Tuning a minibinder against a Mesorhizobium multi-ubiquitin domain

The binder covered one exposed helix, the strand beside it and nearby loops on a multi-ubiquitin domain-containing protein from Mesorhizobium. This surface mixed small and hydrophobic side chains with lysines and aspartates.

Target sequence: MSGKYEFRYGDTKVDSDQEFMTGAQIKAAIKTLVPAFDPSQDLVLEGRGNDADQVITDDQSVDLSHKHGGPKQFFSRPPTNFGGRA

Starting binder, 91 residues: SDEELKQLIAAYEEMAKKGLMTTESMKELIREIVRKAAPGVSEKDVERFADLFVKQAEEMGLSAEDFVVAANVMANAVKKGEFYEMLRKLQ

Folding the sequences together gives this model.
């Protein structure tokens, strides 16, 4: 009866009933289970095989289905400091 | 039951899509989830958790729809017996 779609943040398992979640939704879900989570840090999707890690923006939609492997793995990274805030 | 939780959350999801959610309706969703998923929790703890959970969501700037997504994740955790750990961490 847990959610149909699972993802992980560090060692925390997060169960979702949604196949697609935005980065903002994923952060909200993580914060629910990990109150120490800092949503101002970059949310990073760990790459699989030779794929690079990917920063997930708040508006970016992520497919949580397990089509080509197990649950997606996320972690936090200090935000990249670009010049300017336009 | 799981069916009752699903129906509750779906109703609030529709309210969110229609722009009808308020801070009080957000708190009521959380209270009802905890009551249904962890019926042994005191009303004092239900109210305190709802206040803290909604405060955190508002500080994050969650939309009503994203709030309902977070509430559903919380419901799954409460069903697994994690309510008091979550309450302790929020305080």
């Amino acid at each position: 009866m847990s959610g149909k779609y699972e993802f992980r943040y560090g060692d925390t398992k997060v169960d979702s009933d949604q196949e697609f979640m935005t980065g903002a939704q994923i952060k909200a879900a993580i914060k629910t289970l990990v109150p120490a989570f800092d949503p101002s840090q970059d949310l990073v999707l760990e790459g699989r095989g030779n794929d690079a890690d990917q920063v997930i923006t708040d508006d970016q939609s992520v497919d949580l289905s397990h089509k080509h492997g197990g649950p997606k793995q996320f972690f936090s990274r200090p935000p990249t400091n670009f010049g300017g805030r336009a | 039951s799981d069916e009752e939780l699903k129906q509750l959350i779906a109703a609030y999801e529709e309210m969110a899509k229609k722009g009808l959610m308020t801070t009080e309706s957000m708190k009521e969703l959380i209270r009802e989830i905890v009551r249904k998923a962890a019926p042994g929790v005191s009303e004092k703890d239900v109210e305190r958790f709802a206040d803290l959970f909604v405060k955190q969501a508002e500080e994050m700037g969650l939309s009503a729809e994203d709030f309902v997504v977070a509430a559903n994740v919380m419901a799954n955790a409460v069903k697994k017996g994690e309510f008091y750990e979550m309450l302790r961490k929020l305080q």

All structures and binding outcomes here were computed, not measured. In the starting model, binder helices 3 and 4 lay against the target helix, and helix 4 also reached the strand. Each variant was made from, and compared with, the best design so far, called the template.

1. Carrying V69S+K89W, the binder was predicted to be impaired relative to the template. Val69 in helix 4 had rested on target Gln25, and Lys89 in helix 5 on target Pro35. The variant could not be placed reliably, so lost packing from serine and crowding from tryptophan both remained possible causes.

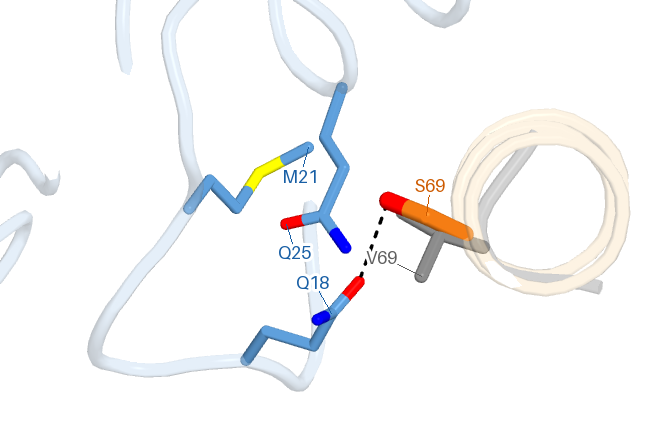
V69S near target Gln18, Met21 and Gln25, with the old side chain gray, the new one orange and target residues blue. Here and below, any dashes link polar atoms that lie close in one sampled model; the text counts only contacts that most of the models share.

2. Carrying V69R+L90G, the design was modelled as a far weaker binder, with no dependable pose. Arginine put a long, charged chain where valine had met target Gln25. Binder Leu90 had only grazed target Pro35, though glycine may have loosened helix 5.

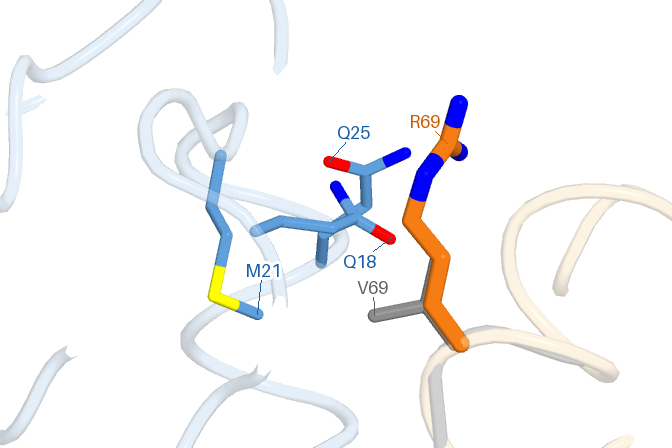
V69R laid onto the template's pose, near target Gln18, Met21 and Gln25.

3. Changed by V69T alone, the binder was expected to bind much less strongly, and its placement became uncertain. Threonine keeps valine's branched shape but swaps a methyl for a hydroxyl, which suggested that the spot against target Gln25 needed a nonpolar surface.

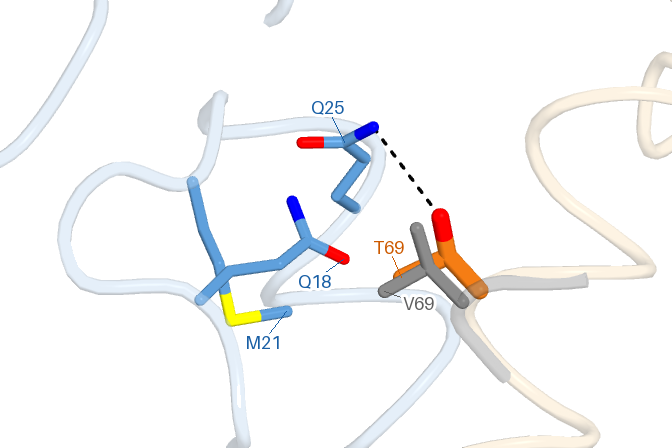
V69T beside target Gln18, Met21 and Gln25.

4. With Q56K+N72T, the predicted complex seemed far more loosely bound and had no clear arrangement. Gln56 in helix 3 had leaned on target Lys31, while Asn72 in helix 4 had hydrogen-bonded to target Asp17. Repulsion between lysines or loss of that bond could have contributed.

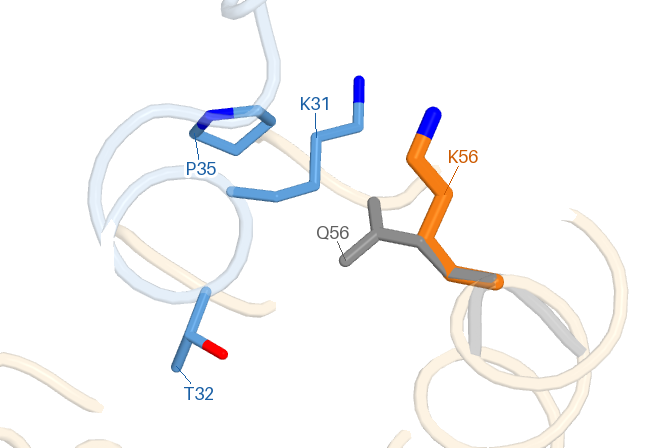
Q56K overlaid on the template's pose, near target Lys31, Thr32 and Pro35.

5. When the binder took on D2W+V73I, its predicted engagement was enhanced, and this became the template. Val73 in helix 4 had touched target Val14, Ala29 and Leu33. Isoleucine, one carbon larger, kept these and reached target Ser16 and Thr32, plausibly filling the space between strand and helix better. In helix 1, position 2 switched from target Met1 to Ser2.

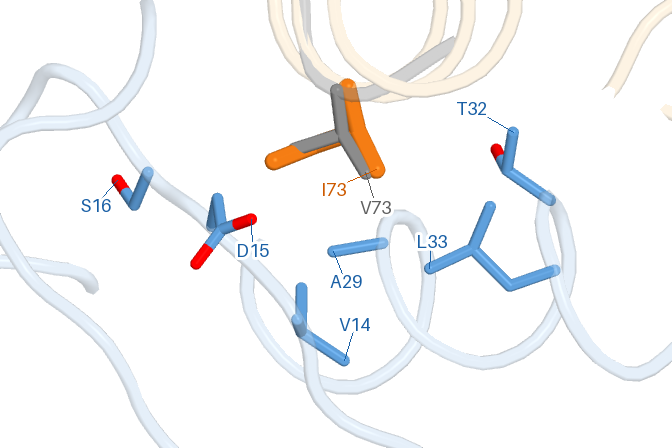
V73I among target Val14, Ser16, Ala29, Thr32 and Leu33.

6. F53Y made the binder bind worse in the prediction. The helix 3 ring stayed on target Thr32 and gained a hydrogen bond to it, but contacts shifted elsewhere. Binder Ile73 traded target Thr32 and Leu33 for Met21, binder Met60 lost target Lys27, and binder Val69 gained target Gln18. The new bond apparently did not repay the disturbed packing.

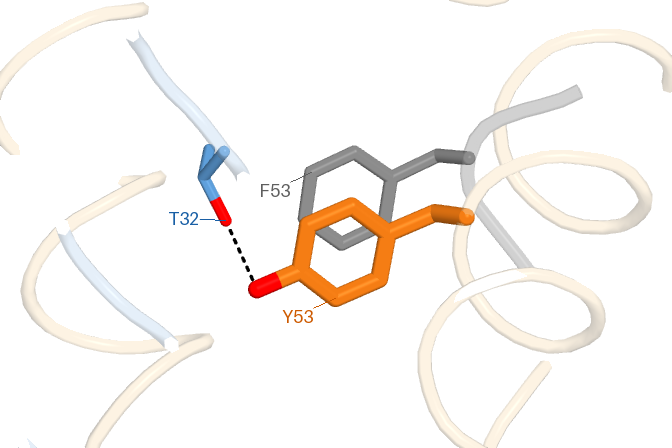
F53Y next to target Thr32.

7. Carrying A70M+K80R, the binder was impaired in computed binding. In helix 4, Met70 kept alanine's contact with target Ala28 and added packing and a backbone hydrogen bond to target Thr32. Lys80, however, had formed a salt bridge with target Asp15, whereas arginine only brushed Asp15 and Leu33. That loss may have outweighed the gains, or methionine may have fitted poorly.

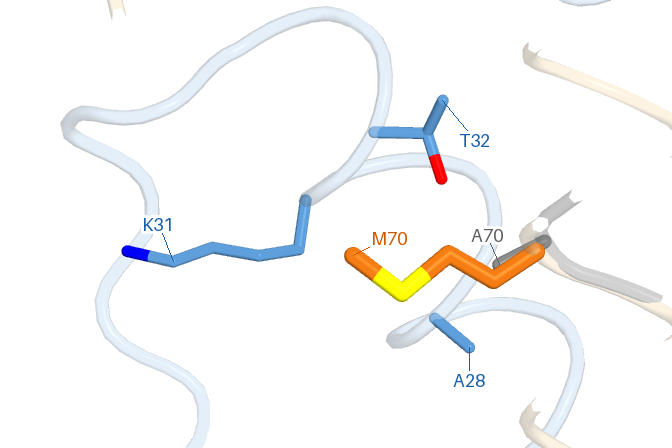
A70M beside target Ala28, Lys31 and Thr32.

8. Carrying Q56R, the design was predicted to be a much weaker binder and found no convincing placement. Glutamine had lain against target Lys31 and hydrogen-bonded to its backbone. In this template, a longer, positive side chain perhaps had no good way to replace those interactions.

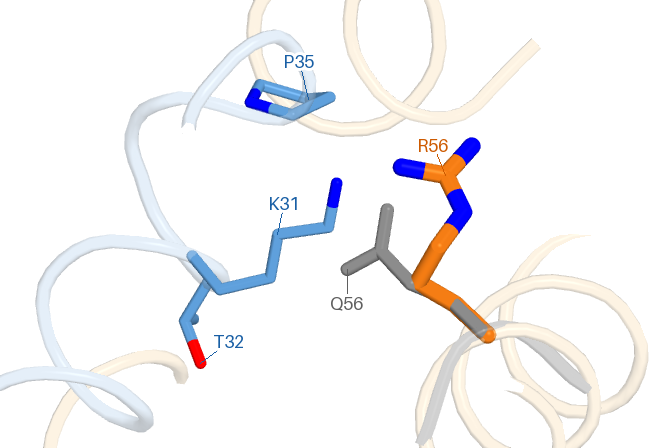
Q56R laid onto the template's pose, near target Lys31, Thr32 and Pro35.

9. Changed by A70Q+N72Y, the binder was expected to hold the target far less strongly. Both side chains grew, one where alanine had sat against target Ala28 and one where asparagine had bonded to target Asp17. Crowding was plausible, but there was no trustworthy structure to confirm it.

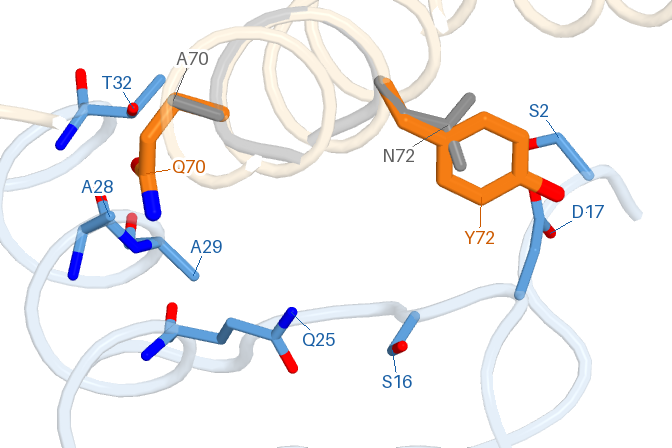
A70Q+N72Y overlaid on the template's pose, near target Asp17, Gln25, Ala28 and Thr32.

10. With Q56R+M60I+V69I+K80E, the modelled complex seemed much looser, its geometry unresolved. Besides repeating Q56R and enlarging Val69, this replaced binder Met60, whose flexible chain had spanned target Lys27, Ala28, Lys31 and Pro39. It also put a negative charge where lysine had paired with target Asp15. No single change could be blamed.

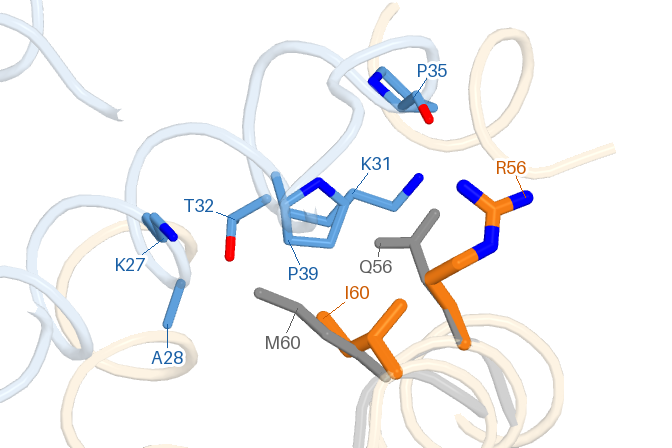
M60I and Q56R laid onto the template's pose, near target Lys27, Ala28, Lys31 and Pro39.

11. When the binder took on V69I+I73M+N76G+K79A, its predicted engagement was greatly impaired, and no reliable pose emerged. These helix 4 changes reshaped the packing side chains at 69 and 73 and removed the amide that had bonded to the backbone of target Asp15. Glycine may also have destabilized the helix. Binder Lys79 had held no lasting contact in this template.

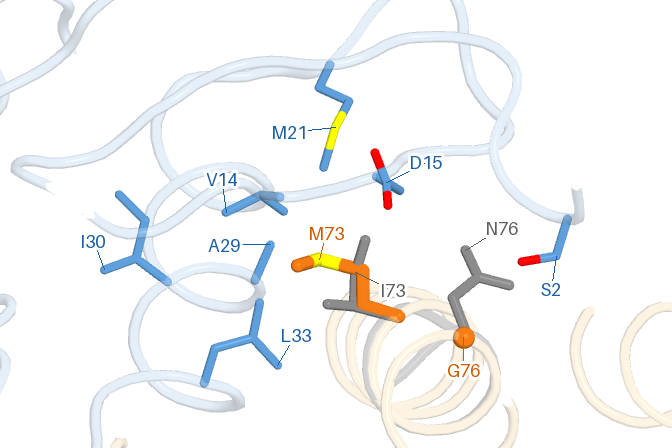
I73M and N76G overlaid on the template's pose, near target Val14, Asp15, Ala29 and Leu33.

12. I73V made the binder bind worse in the model and left its position uncertain. This reversion kept binder Trp2, so it isolated the value of isoleucine in this template, which probably came from its wider reach across the target's strand and helix.

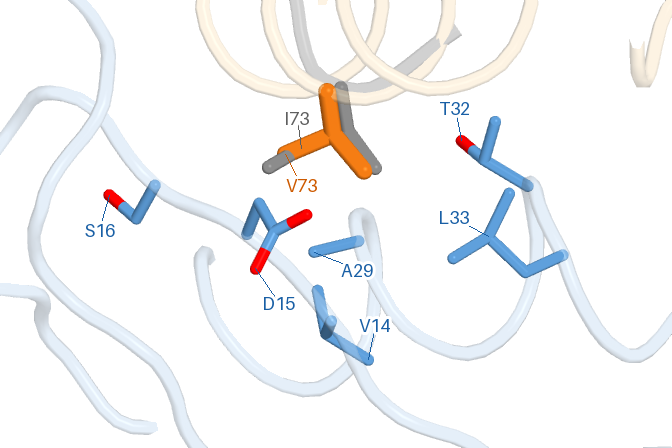
I73V among target Val14, Ser16, Ala29, Thr32 and Leu33.

13. Carrying F53D+L62P+A70G+K79E, the binder was severely impaired in predicted binding and could not be placed with confidence. Its Phe53 had covered target Thr32, while Ala70 and the loop residue Leu62 had both met target Ala28. Stripping this nonpolar surface, while altering backbone flexibility with proline and glycine, likely undermined the fit.

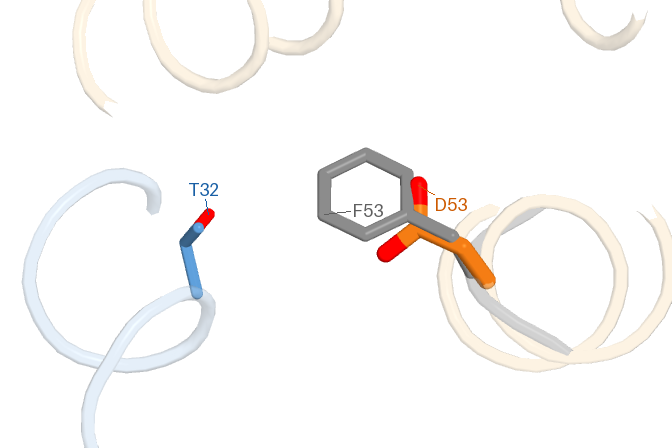
F53D laid onto the template's pose, beside target Thr32.

14. Carrying W2K+L20K+M60G+A77Y, the design was computed to be a far weaker binder, with no settled binding mode. Glycine removed the broad packing of binder Met60, and tyrosine added bulk where Ala77 had just reached target Leu33. Either could have hurt. Binder Trp2 had touched only target Ser2, and Leu20, in a loop, had no regular partner.

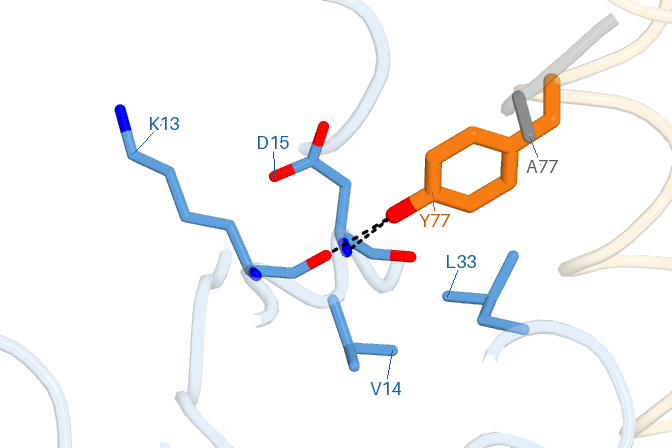
A77Y near target Lys13, Val14, Asp15 and Leu33.

15. Changed by W2D+L87Y, the binder was expected to bind about as strongly, and the template was kept. Position 2 lost its contact with target Ser2, while position 87 in helix 5 made no consistent contact before or after. The tryptophan therefore looked dispensable.

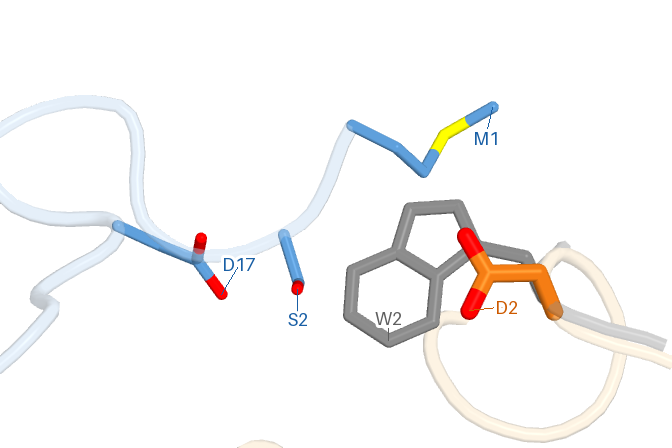
W2D near target Met1, Ser2 and Asp17.

16. With L90A, the predicted complex seemed more tightly bound, and the change was carried forward. Leucine in helix 5 had made no stable target contact, alanine only skimmed target Pro35, and binder Ile73 lost touch with target Thr32. The contacts did not explain the gain.

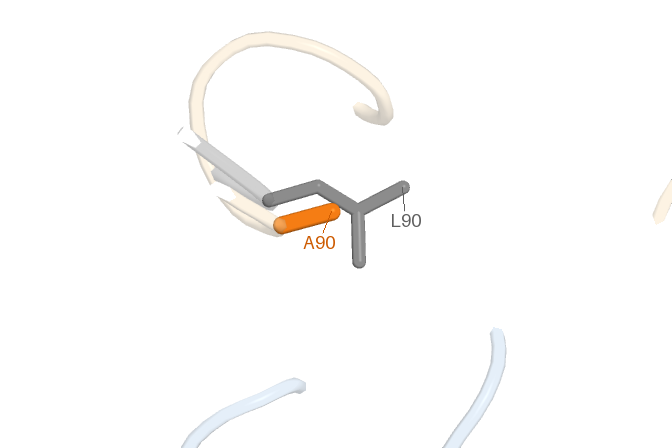
L90A, with no target residue close enough to draw.

17. When the binder took on A57L+N72Q, its modelled engagement was enhanced, giving a new template. In helix 3, Leu57 reached target Lys31, which alanine had not engaged. Gln72 gave up asparagine's hydrogen bond to target Asp17 and only lightly touched Asp17 and Gln18. Leucine against the lysine's hydrocarbon stem may have helped, but neither change was tested alone.

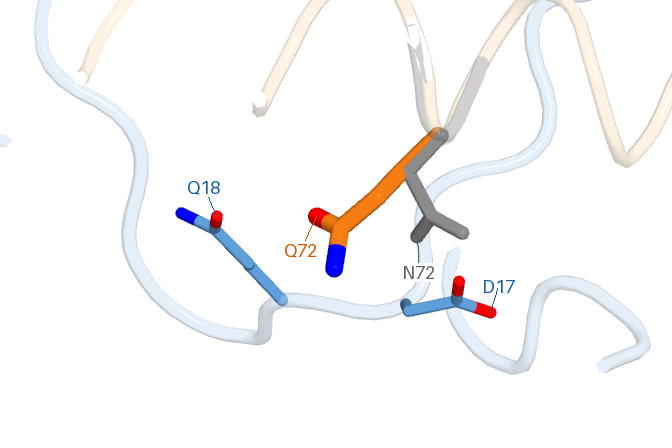
N72Q beside target Asp17 and Gln18.

18. A70L+I73Y made predicted binding far worse and left no credible pose. Binder Ala70 had faced target Ala28, and Ile73 had nestled among target Val14, Ser16, Ala29 and Leu33. Leucine and an aromatic ring together probably overfilled this closely packed region.

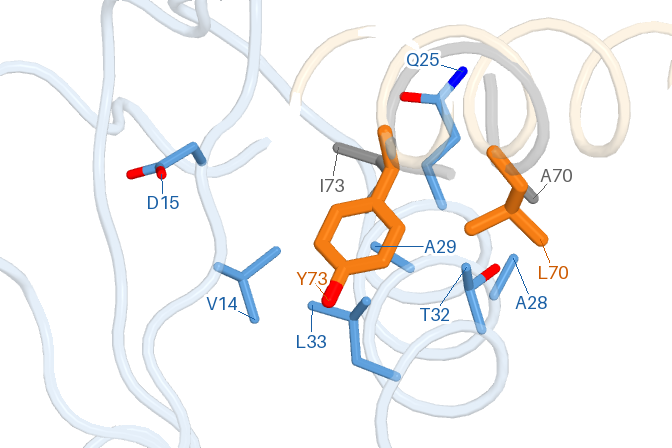
A70L+I73Y overlaid on the template's pose, near target Val14, Ala28, Ala29 and Leu33.

19. Carrying W2D+F53Y+Q56R+I73V, the binder was improved in predicted binding and became the template. Asp2 lost tryptophan's contact with target Ser2 but stayed on Met1 and bonded to its backbone. Tyr53 added a hydrogen bond to target Thr32. Arg56 lost glutamine's backbone bond but lay along target Lys31 and Pro35, while Val73 kept target Val14 and Ala29 and released Ser16 and Leu33. Elsewhere, binder Leu5 met target Met1, and binder Gln72 and Asn76 gained hydrogen bonds to target Gln18 and Asp17, respectively. F53Y, Q56R and I73V had each hurt alone in an earlier template, so their effects apparently depended on the accompanying changes or those adopted since.

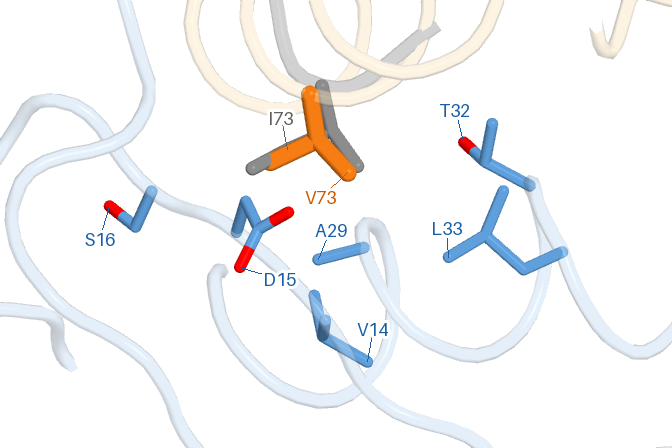
I73V among target Val14, Ser16, Ala29 and Leu33.

Variant 19 was the best design overall, with a confidently modelled interface and far better predicted binding than the start. It carried F53Y+Q56R+A57L+N72Q+L90A, positions 2 and 73 having returned to their original residues.

Final binder: SDEELKQLIAAYEEMAKKGLMTTESMKELIREIVRKAAPGVSEKDVERFADLYVKRLEEMGLSAEDFVVAAQVMANAVKKGEFYEMLRKAQ

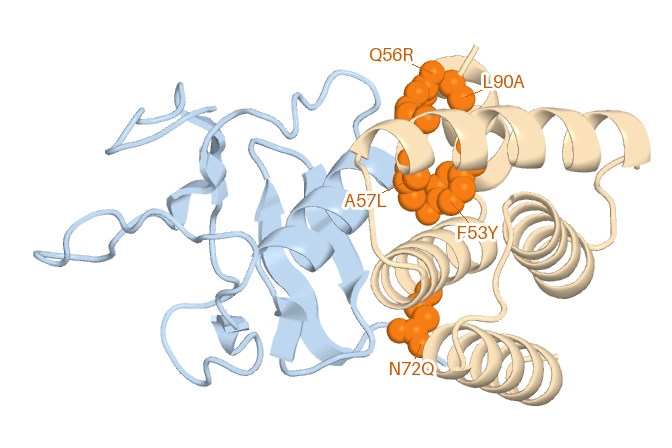
The whole final complex, with the target pale blue, the binder pale orange and side chains that differ from the start as orange spheres.

Against the target helix, the predictions favored close, largely nonpolar packing. Binder Met60, Leu62 and a small Ala70 surrounded target Ala28, Leu57 and Met60 covered target Lys31, and Met74 and an aromatic ring at 53 covered target Thr32. Binder Val69 suited target Gln25, and position 73 called for valine or isoleucine against target Val14 and Ala29. That choice depended on the rest of the binder, as did phenylalanine versus tyrosine at 53 and glutamine versus arginine at 56.

Around this core, the favored design used polar partners: Lys80 for target Asp15, Asn76 for target Asp17 and the Asp15 backbone, Gln72 for target Gln18, and Asp66 for target Gln25. Binder helix 1 and Lys79 held target Met1. The predictions argued against a polar residue at binder position 69 and, on the evidence of combined changes only, against bulk at 70, an aromatic ring at 73, glycine in the contacting helices, and giving up Met60 or the Lys80 salt bridge.